Q: How does a binder cover a helical surface where oily, often aromatic side chains lie among acidic ones? That is the problem posed by this target, a colicin D immunity protein domain-containing protein from Gammaproteobacteria.

The target sequence is: MIIKGMAFEHFLDSLEELAYFDYELNKEKDTQFVYDFLQYVSFLIDQDEDIDEDEKEEIKERFEKYDFW

The starting minibinder, 89 residues long, is: SNEEREEKELRSLEMVVALMKRLVAVQKRIVYERLSKKQISSLIREVTSIINSLKNLARENAEAEILVAMINQVIYIAERTLAVLKKRQ

This is the structural model for those sequences.
């Protein structure tokens, strides 16, 4: 288990911020990239056997809001 | 031990978060500020330093596959930021 507690919450917060500002500074405002990026990270997190299913679901819901389409 | 491995991974994740915050600070400056050529060069050096630190953390944690994959995603964003800076250089 490599992901737990406040460090992981801070990681998720920072990841969302990185994705948002990457969207803002790209020439064409590629919203599909932001969504795909966060979905891939959600997929990686889903592979972690030590994270309980309720927490995995919360992470998925957290990242679904970036579906701009 | 298992406890030692978990402590190393936690410390590494904390370092990744600190590097991510540094990268966000660079991104914010690109978005909100009018940057001189000198400032752009300084930010290129900062992002390069962040990338190198992230690569070192990935190497130090090579057996933690999910952590490495997450670090590689942060590197990917960092390299995109670097490309933006170099276009403006």
């Amino acid at each position: 288990m490599i992901i737990k507690g406040m460090a992981f919450e801070h990681f998720l917060d920072s990841l969302e911020e990185l994705a948002y500002f990457d969207y803002e500074l790209n020439k064409e405002k590629d919203t599909q990239f932001v969504y795909d990026f966060l979905q891939y990270v959600s997929f990686l997190i889903d592979q972690d056997e030590d994270i309980d299913e309720d927490e995995k679901e919360e992470i998925k819901e957290r990242f679904e809001k970036y579906d701009f389409w | 031990s298992n406890e030692e491995r978990e402590e190393k991974e936690l410390r590494s994740l904390e370092m990744v978060v600190a590097l991510m915050k540094r990268l966000v600070a660079v991104q914010k400056r690109i978005v909100y500020e009018r940057l001189s050529k000198k400032q752009i060069s300084s930010l290129i050096r900062e992002v390069t330093s962040i990338i190198n630190s992230l690569k070192n953390l990935a190497r130090e944690n090579a057996e933690a596959e999910i952590l490495v994959a997450m670090i590689n995603q942060v590197i990917y964003i960092a390299e995109r930021t670097l490309a933006v800076l170099k276009k403006r250089q």

A: It has to shield nonpolar surface from water without burying charges that lack partners. This binder meets the target with its first and third helices. All structures here, and all verdicts on binding, are computed rather than measured.

Q: In the binder's first helix, Glu9 rests against target Ile2. What happens with glutamine in place of Glu9?

A: Predicted affinity hardly moves, so the starting sequence remains the working design. Glutamine only grazes target Ile2, suggesting that neither this contact nor the charge contributes much.

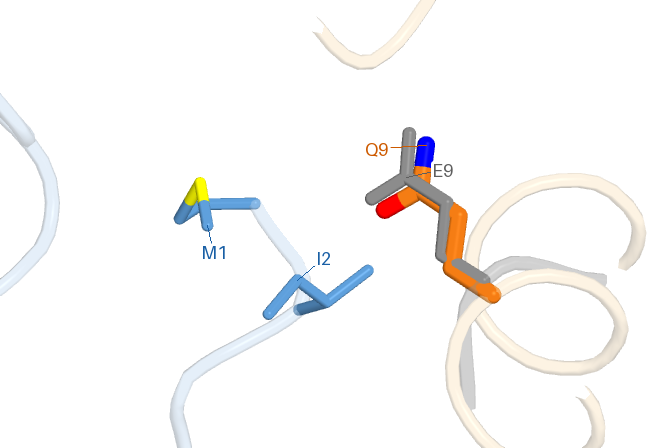
Glutamine in place of Glu9 near target Met1 and Ile2, with the old side chain gray, the new one orange and target residues blue. Only one of the repeated predictions is pictured each time, with dashes for its possible hydrogen bonds; the text follows the consensus of the predictions, so the two can differ.

Q: Further along that helix, Val24 touches target Glu17, Leu18 and Phe21. What about leucine in place of Val24?

A: This is predicted to improve binding, and the variant becomes the working design. Leucine meets the same residues, and its longer reach probably fills the space better. Elsewhere, binder Val31 gains target Phe21 and binder Ile66 gains target Ile3 and Leu44, while the losses include the salt bridge from binder Lys28 to target Glu17.

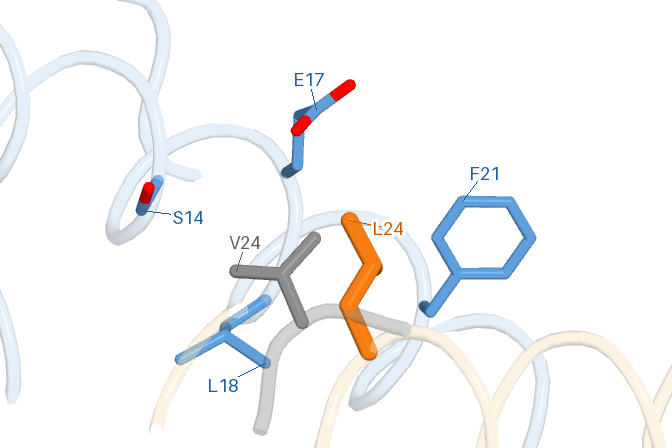
Leucine in place of Val24, beside target Glu17, Leu18 and Phe21.

Q: Next door, binder Leu23 leans on target Leu18. How does methionine in place of Leu23 fare?

A: By the model, binding is about as likely as before, and leucine stays. Methionine merely brushes target Leu18, so close packing here seems dispensable.

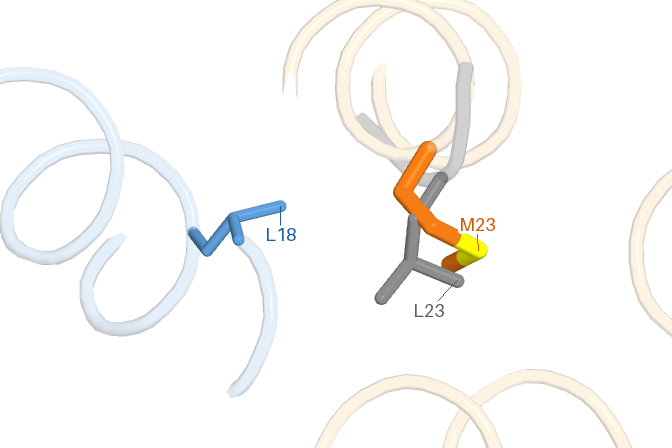
Methionine in place of Leu23, beside target Leu18.

Q: On the binder's third helix, Ile77 contacts target Leu18 and Phe33. What does valine in place of Ile77 do?

A: It leaves predicted affinity about level and is not kept. Valine, a carbon shorter, only skims target Leu18 and Asp22, apparently at little cost.

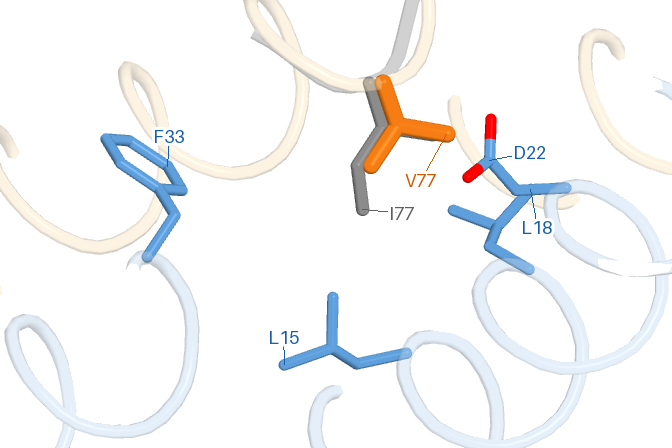
Valine in place of Ile77, near target Leu18, Asp22 and Phe33.

Q: What about lysine in place of Leu23, putting a charge at that contact with target Leu18?

A: Predicted binding is essentially unchanged, so leucine remains. Lysine makes only glancing contact with target Leu18, and its charged tip can presumably stay in water.

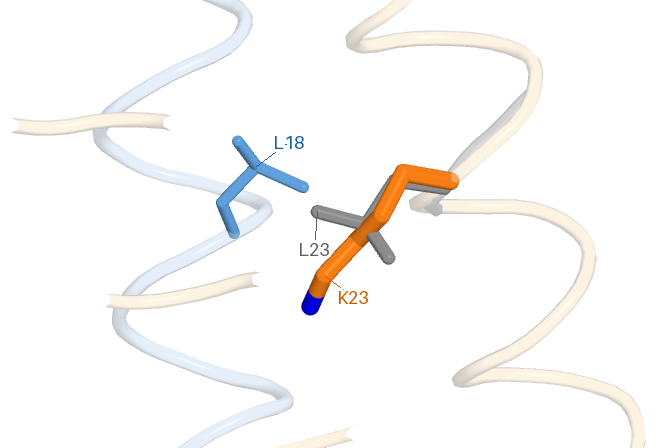
Lysine in place of Leu23, beside target Leu18.

Q: Ala69, in the binder's third helix, sits against target Phe37 and Tyr40. What follows from tryptophan in place of Ala69?

A: Predicted affinity falls, and alanine is retained. Tryptophan meets the same aromatic residues and finds no new partner. Its large ring system probably crowds a space that suits a methyl group.

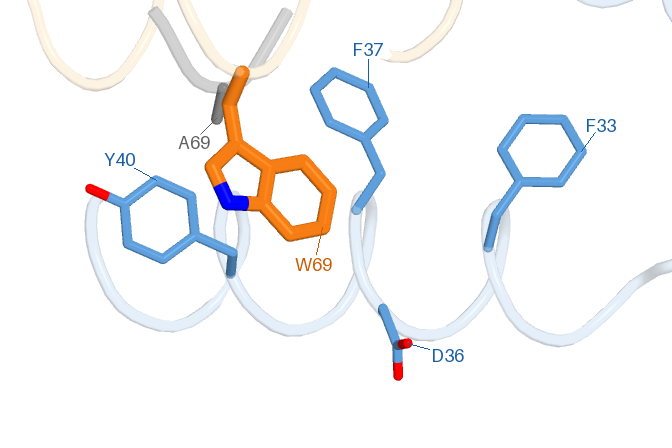
Tryptophan in place of Ala69, near target Phe37 and Tyr40.

Q: And asparagine in place of Ile77, where isoleucine touches target Leu18 and Phe33?

A: The model finds little difference, and isoleucine stays. Asparagine lies against target Leu18 and hydrogen-bonds to its backbone, while binder Gln27 loses those same interactions. The variant may simply trade one partner for another.

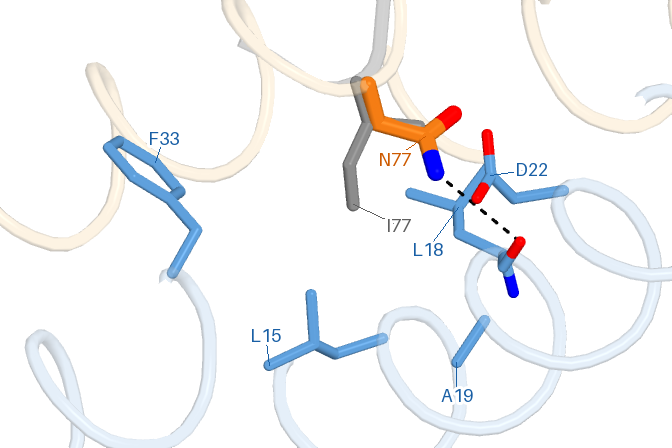
Asparagine in place of Ile77, near target Leu18, Asp22 and Phe33.

Q: What does valine in place of Leu23 mean for the contact with target Leu18?

A: Predicted affinity holds steady, and the replacement is not adopted. Valine still reaches target Leu18, though binder Val31 loses target Phe21. With methionine and lysine also tolerated, this position appears undemanding.

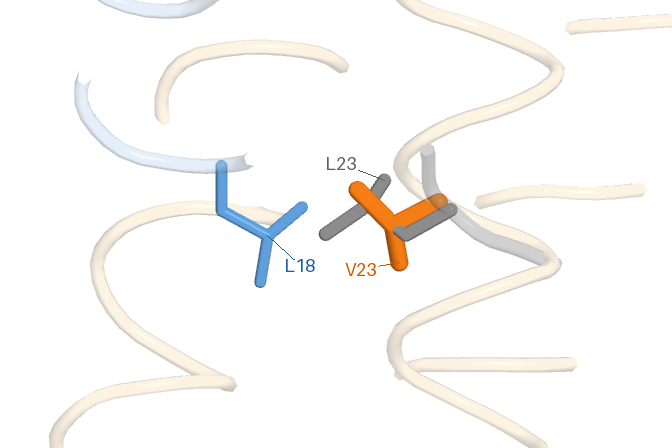
Valine in place of Leu23, beside target Leu18.

Q: Ile66, on the binder's third helix, nestles against target Ile3 and Leu44. How about arginine in place of Ile66?

A: That variant is less likely to bind, by the model, and is set aside. Arginine forms a salt bridge with target Asp48 and a hydrogen bond to the backbone of target Gln47, but gives up isoleucine's contacts. Among other shifts, binder Met70 loses target Phe8 and Phe37. The new polar links probably fail to repay the lost nonpolar packing.

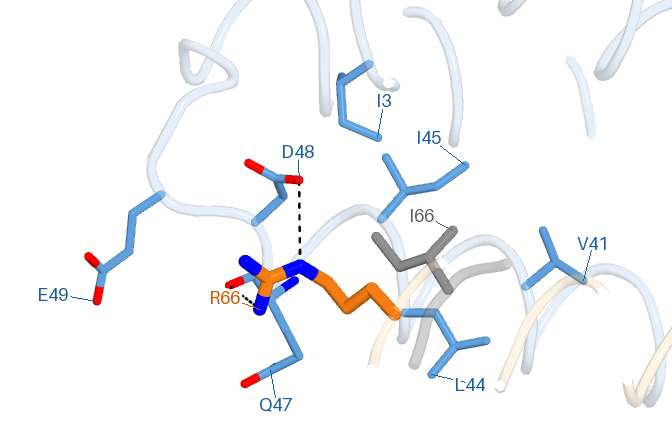
Arginine in place of Ile66, near target Ile3, Leu44, Gln47 and Asp48.

Q: Lys21, in the binder's first helix, just brushes target Ser14. What comes of tyrosine in place of Lys21?

A: No real change in binding is predicted, so lysine stays. The ring only grazes target His10 and Ser14, perhaps lying too far out to bury much surface.

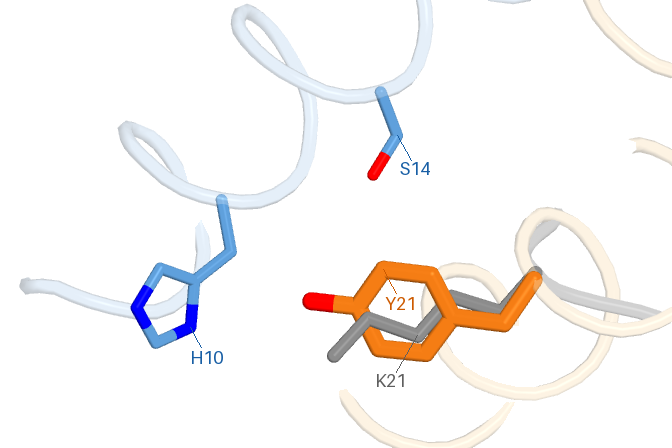
Tyrosine in place of Lys21, near target His10 and Ser14.

Q: Gln73, in the binder's third helix, lies against target Phe33 and Phe37. What about valine in place of Gln73?

A: Predicted affinity rises, and valine joins Leu24 in the working design. It touches the same target rings. A compact nonpolar side chain likely suits them better than an amide, which is costly to remove from water without hydrogen-bond partners.

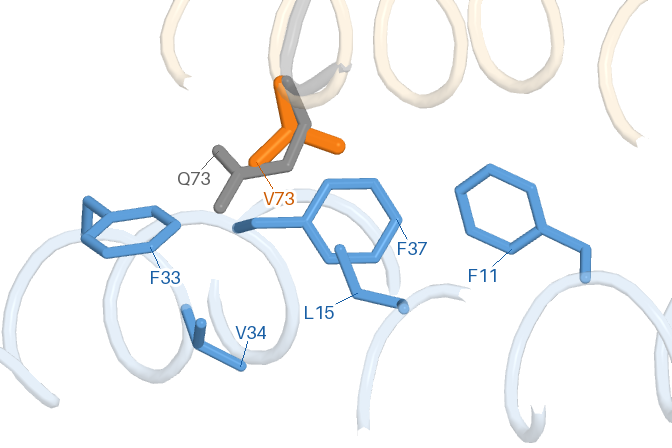
Valine in place of Gln73, near target Phe33, Val34 and Phe37.

Q: Met20, on the binder's first helix, contacts target Phe11, Ser14, Leu15 and Leu18. How does glutamine in place of Met20 compare?

A: It comes out about even in predicted binding, and methionine is kept. Glutamine loses target Leu15, holds the other contacts and hydrogen-bonds to the backbone of target Phe11. That bond may offset the cost of a polar group here.

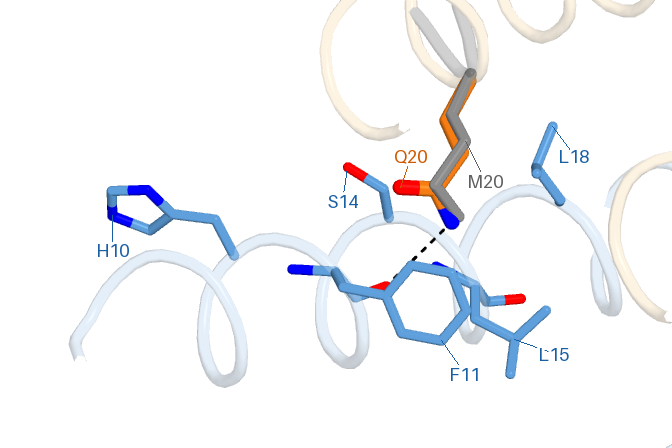
Glutamine in place of Met20, among target Phe11, Ser14, Leu15 and Leu18.

Q: Tyr76, in the binder's third helix, rests on target Phe33. What happens with glutamate in place of Tyr76?

A: The variant is more likely to bind, by the model, and becomes the working design. Glutamate still touches target Phe33, while binder Val73 gains target Val34 and binder Arg80 gains target Phe33. Removing the bulky ring may let these neighbours settle closer. The contacts do not show whether the charge itself helps.

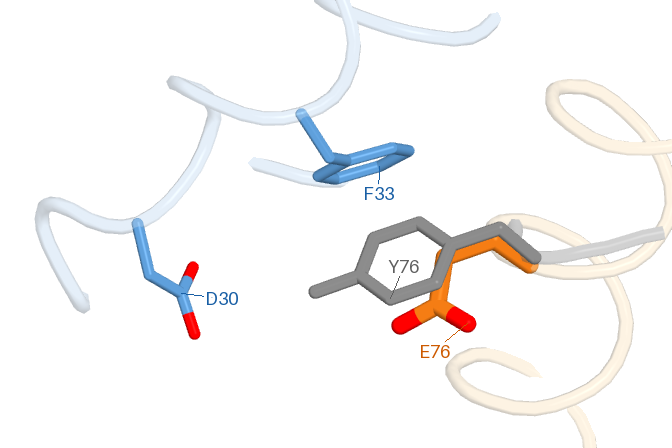
Glutamate in place of Tyr76, near target Asp30 and Phe33.

Q: In this setting, binder Ile77 still touches target Leu18 and Phe33. What does valine in place of Ile77 do now?

A: Predicted affinity again stays much the same, and isoleucine remains. Valine keeps target Phe33 but loses target Leu18, so the extra carbon seems to matter little. Far away, binder Glu6 gains a hydrogen bond to the backbone of target Met1.

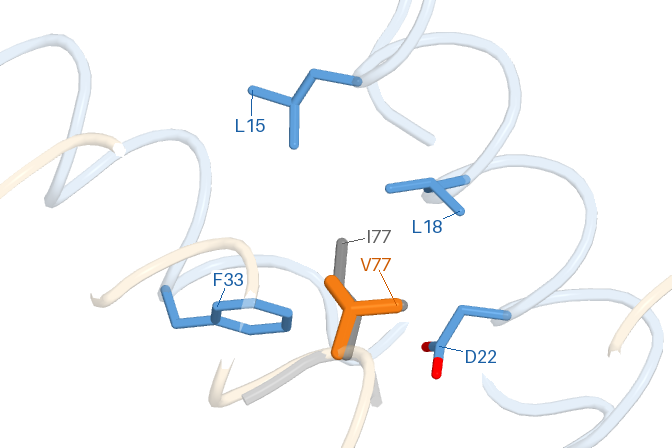
Valine in place of Ile77, with target Leu15, Leu18, Asp22 and Phe33.

Q: In the working design, Glu6 lies early in the first helix and only skims target Met1. What about alanine in place of Glu6?

A: The replacement is predicted to be neutral and is not carried forward. Alanine has no lasting contact with the target, and there was probably little to lose.

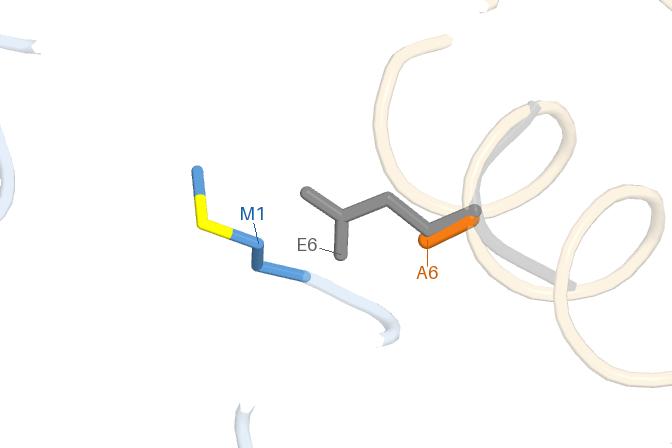
Alanine in place of Glu6, near target Met1.

Q: Ala83, on the binder's third helix, makes no consistent contact with the target. And glycine in place of Ala83?

A: Modelled binding is much as before, so alanine stays. Glycine does not engage the target either. It tends to destabilize helices, but no clear penalty shows here.

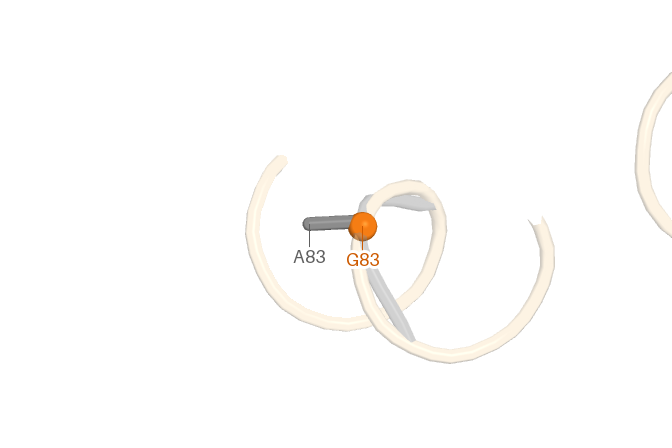
Glycine in place of Ala83, with no target residue near enough to draw.

Q: Binder Glu9 now only brushes target Ile2. What is the effect of phenylalanine in place of Glu9?

A: It is predicted to impair binding, and glutamate is retained. The ring settles onto target Ile2, but binder Leu13 and Leu67 both lose that residue, with Leu13 gaining target Phe8. Since glutamine is tolerated here in the starting design, displacement of neighbours is a likelier cause than loss of charge.

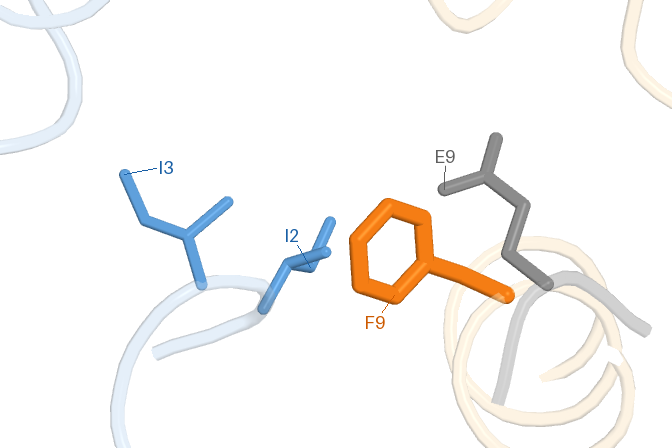
Phenylalanine in place of Glu9, near target Ile2 and Ile3.

Q: Which design comes out best overall?

A: The one with leucine in place of Val24, valine in place of Gln73 and glutamate in place of Tyr76. By the model it is far more likely to bind than the starting design, and its interface is predicted with confidence.

Its sequence is: SNEEREEKELRSLEMVVALMKRLLAVQKRIVYERLSKKQISSLIREVTSIINSLKNLARENAEAEILVAMINVVIEIAERTLAVLKKRQ

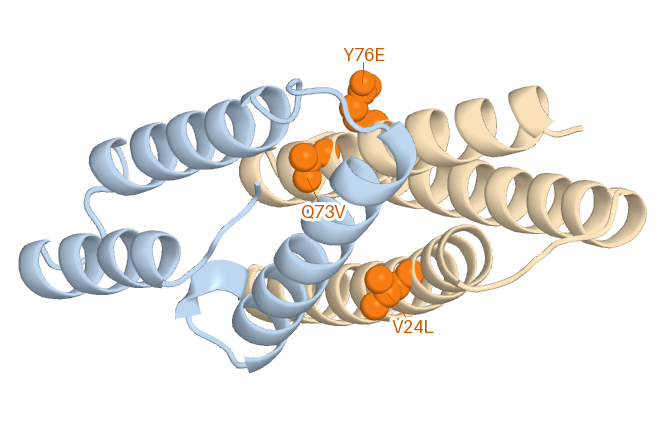
The whole final complex, with the target pale blue, the binder pale orange and the side chains that differ from the start as orange spheres.

Q: What does this target want from a binder?

A: The predictions favor a closely fitted, largely nonpolar face. On the first helix, binder Leu13, Val16, Val17 and Met20 gather around target Phe11, and leucine suits position 24 better than valine, against target Leu18 and Phe21. On the third helix, they favor isoleucine at 66 against target Ile3 and Leu44, a small residue at 69, and compact, nonpolar valine at 73 against target Phe33 and Phe37. Binder Met70 spans target Phe8, Phe11 and Phe37.

Polar residues complete the modelled interface. Binder Gln27 hydrogen-bonds to the backbone of target Leu18, binder Arg80 pairs with target Asp22 and Asp30, and glutamate is preferred to tyrosine at binder position 76. Binder positions 6, 20, 21, 23, 77 and 83 tolerate the replacements tried, without predicted gain. The predictions argue against large aromatic rings at binder positions 9 and 69, and against trading the nonpolar packing at 66 for arginine's salt bridge.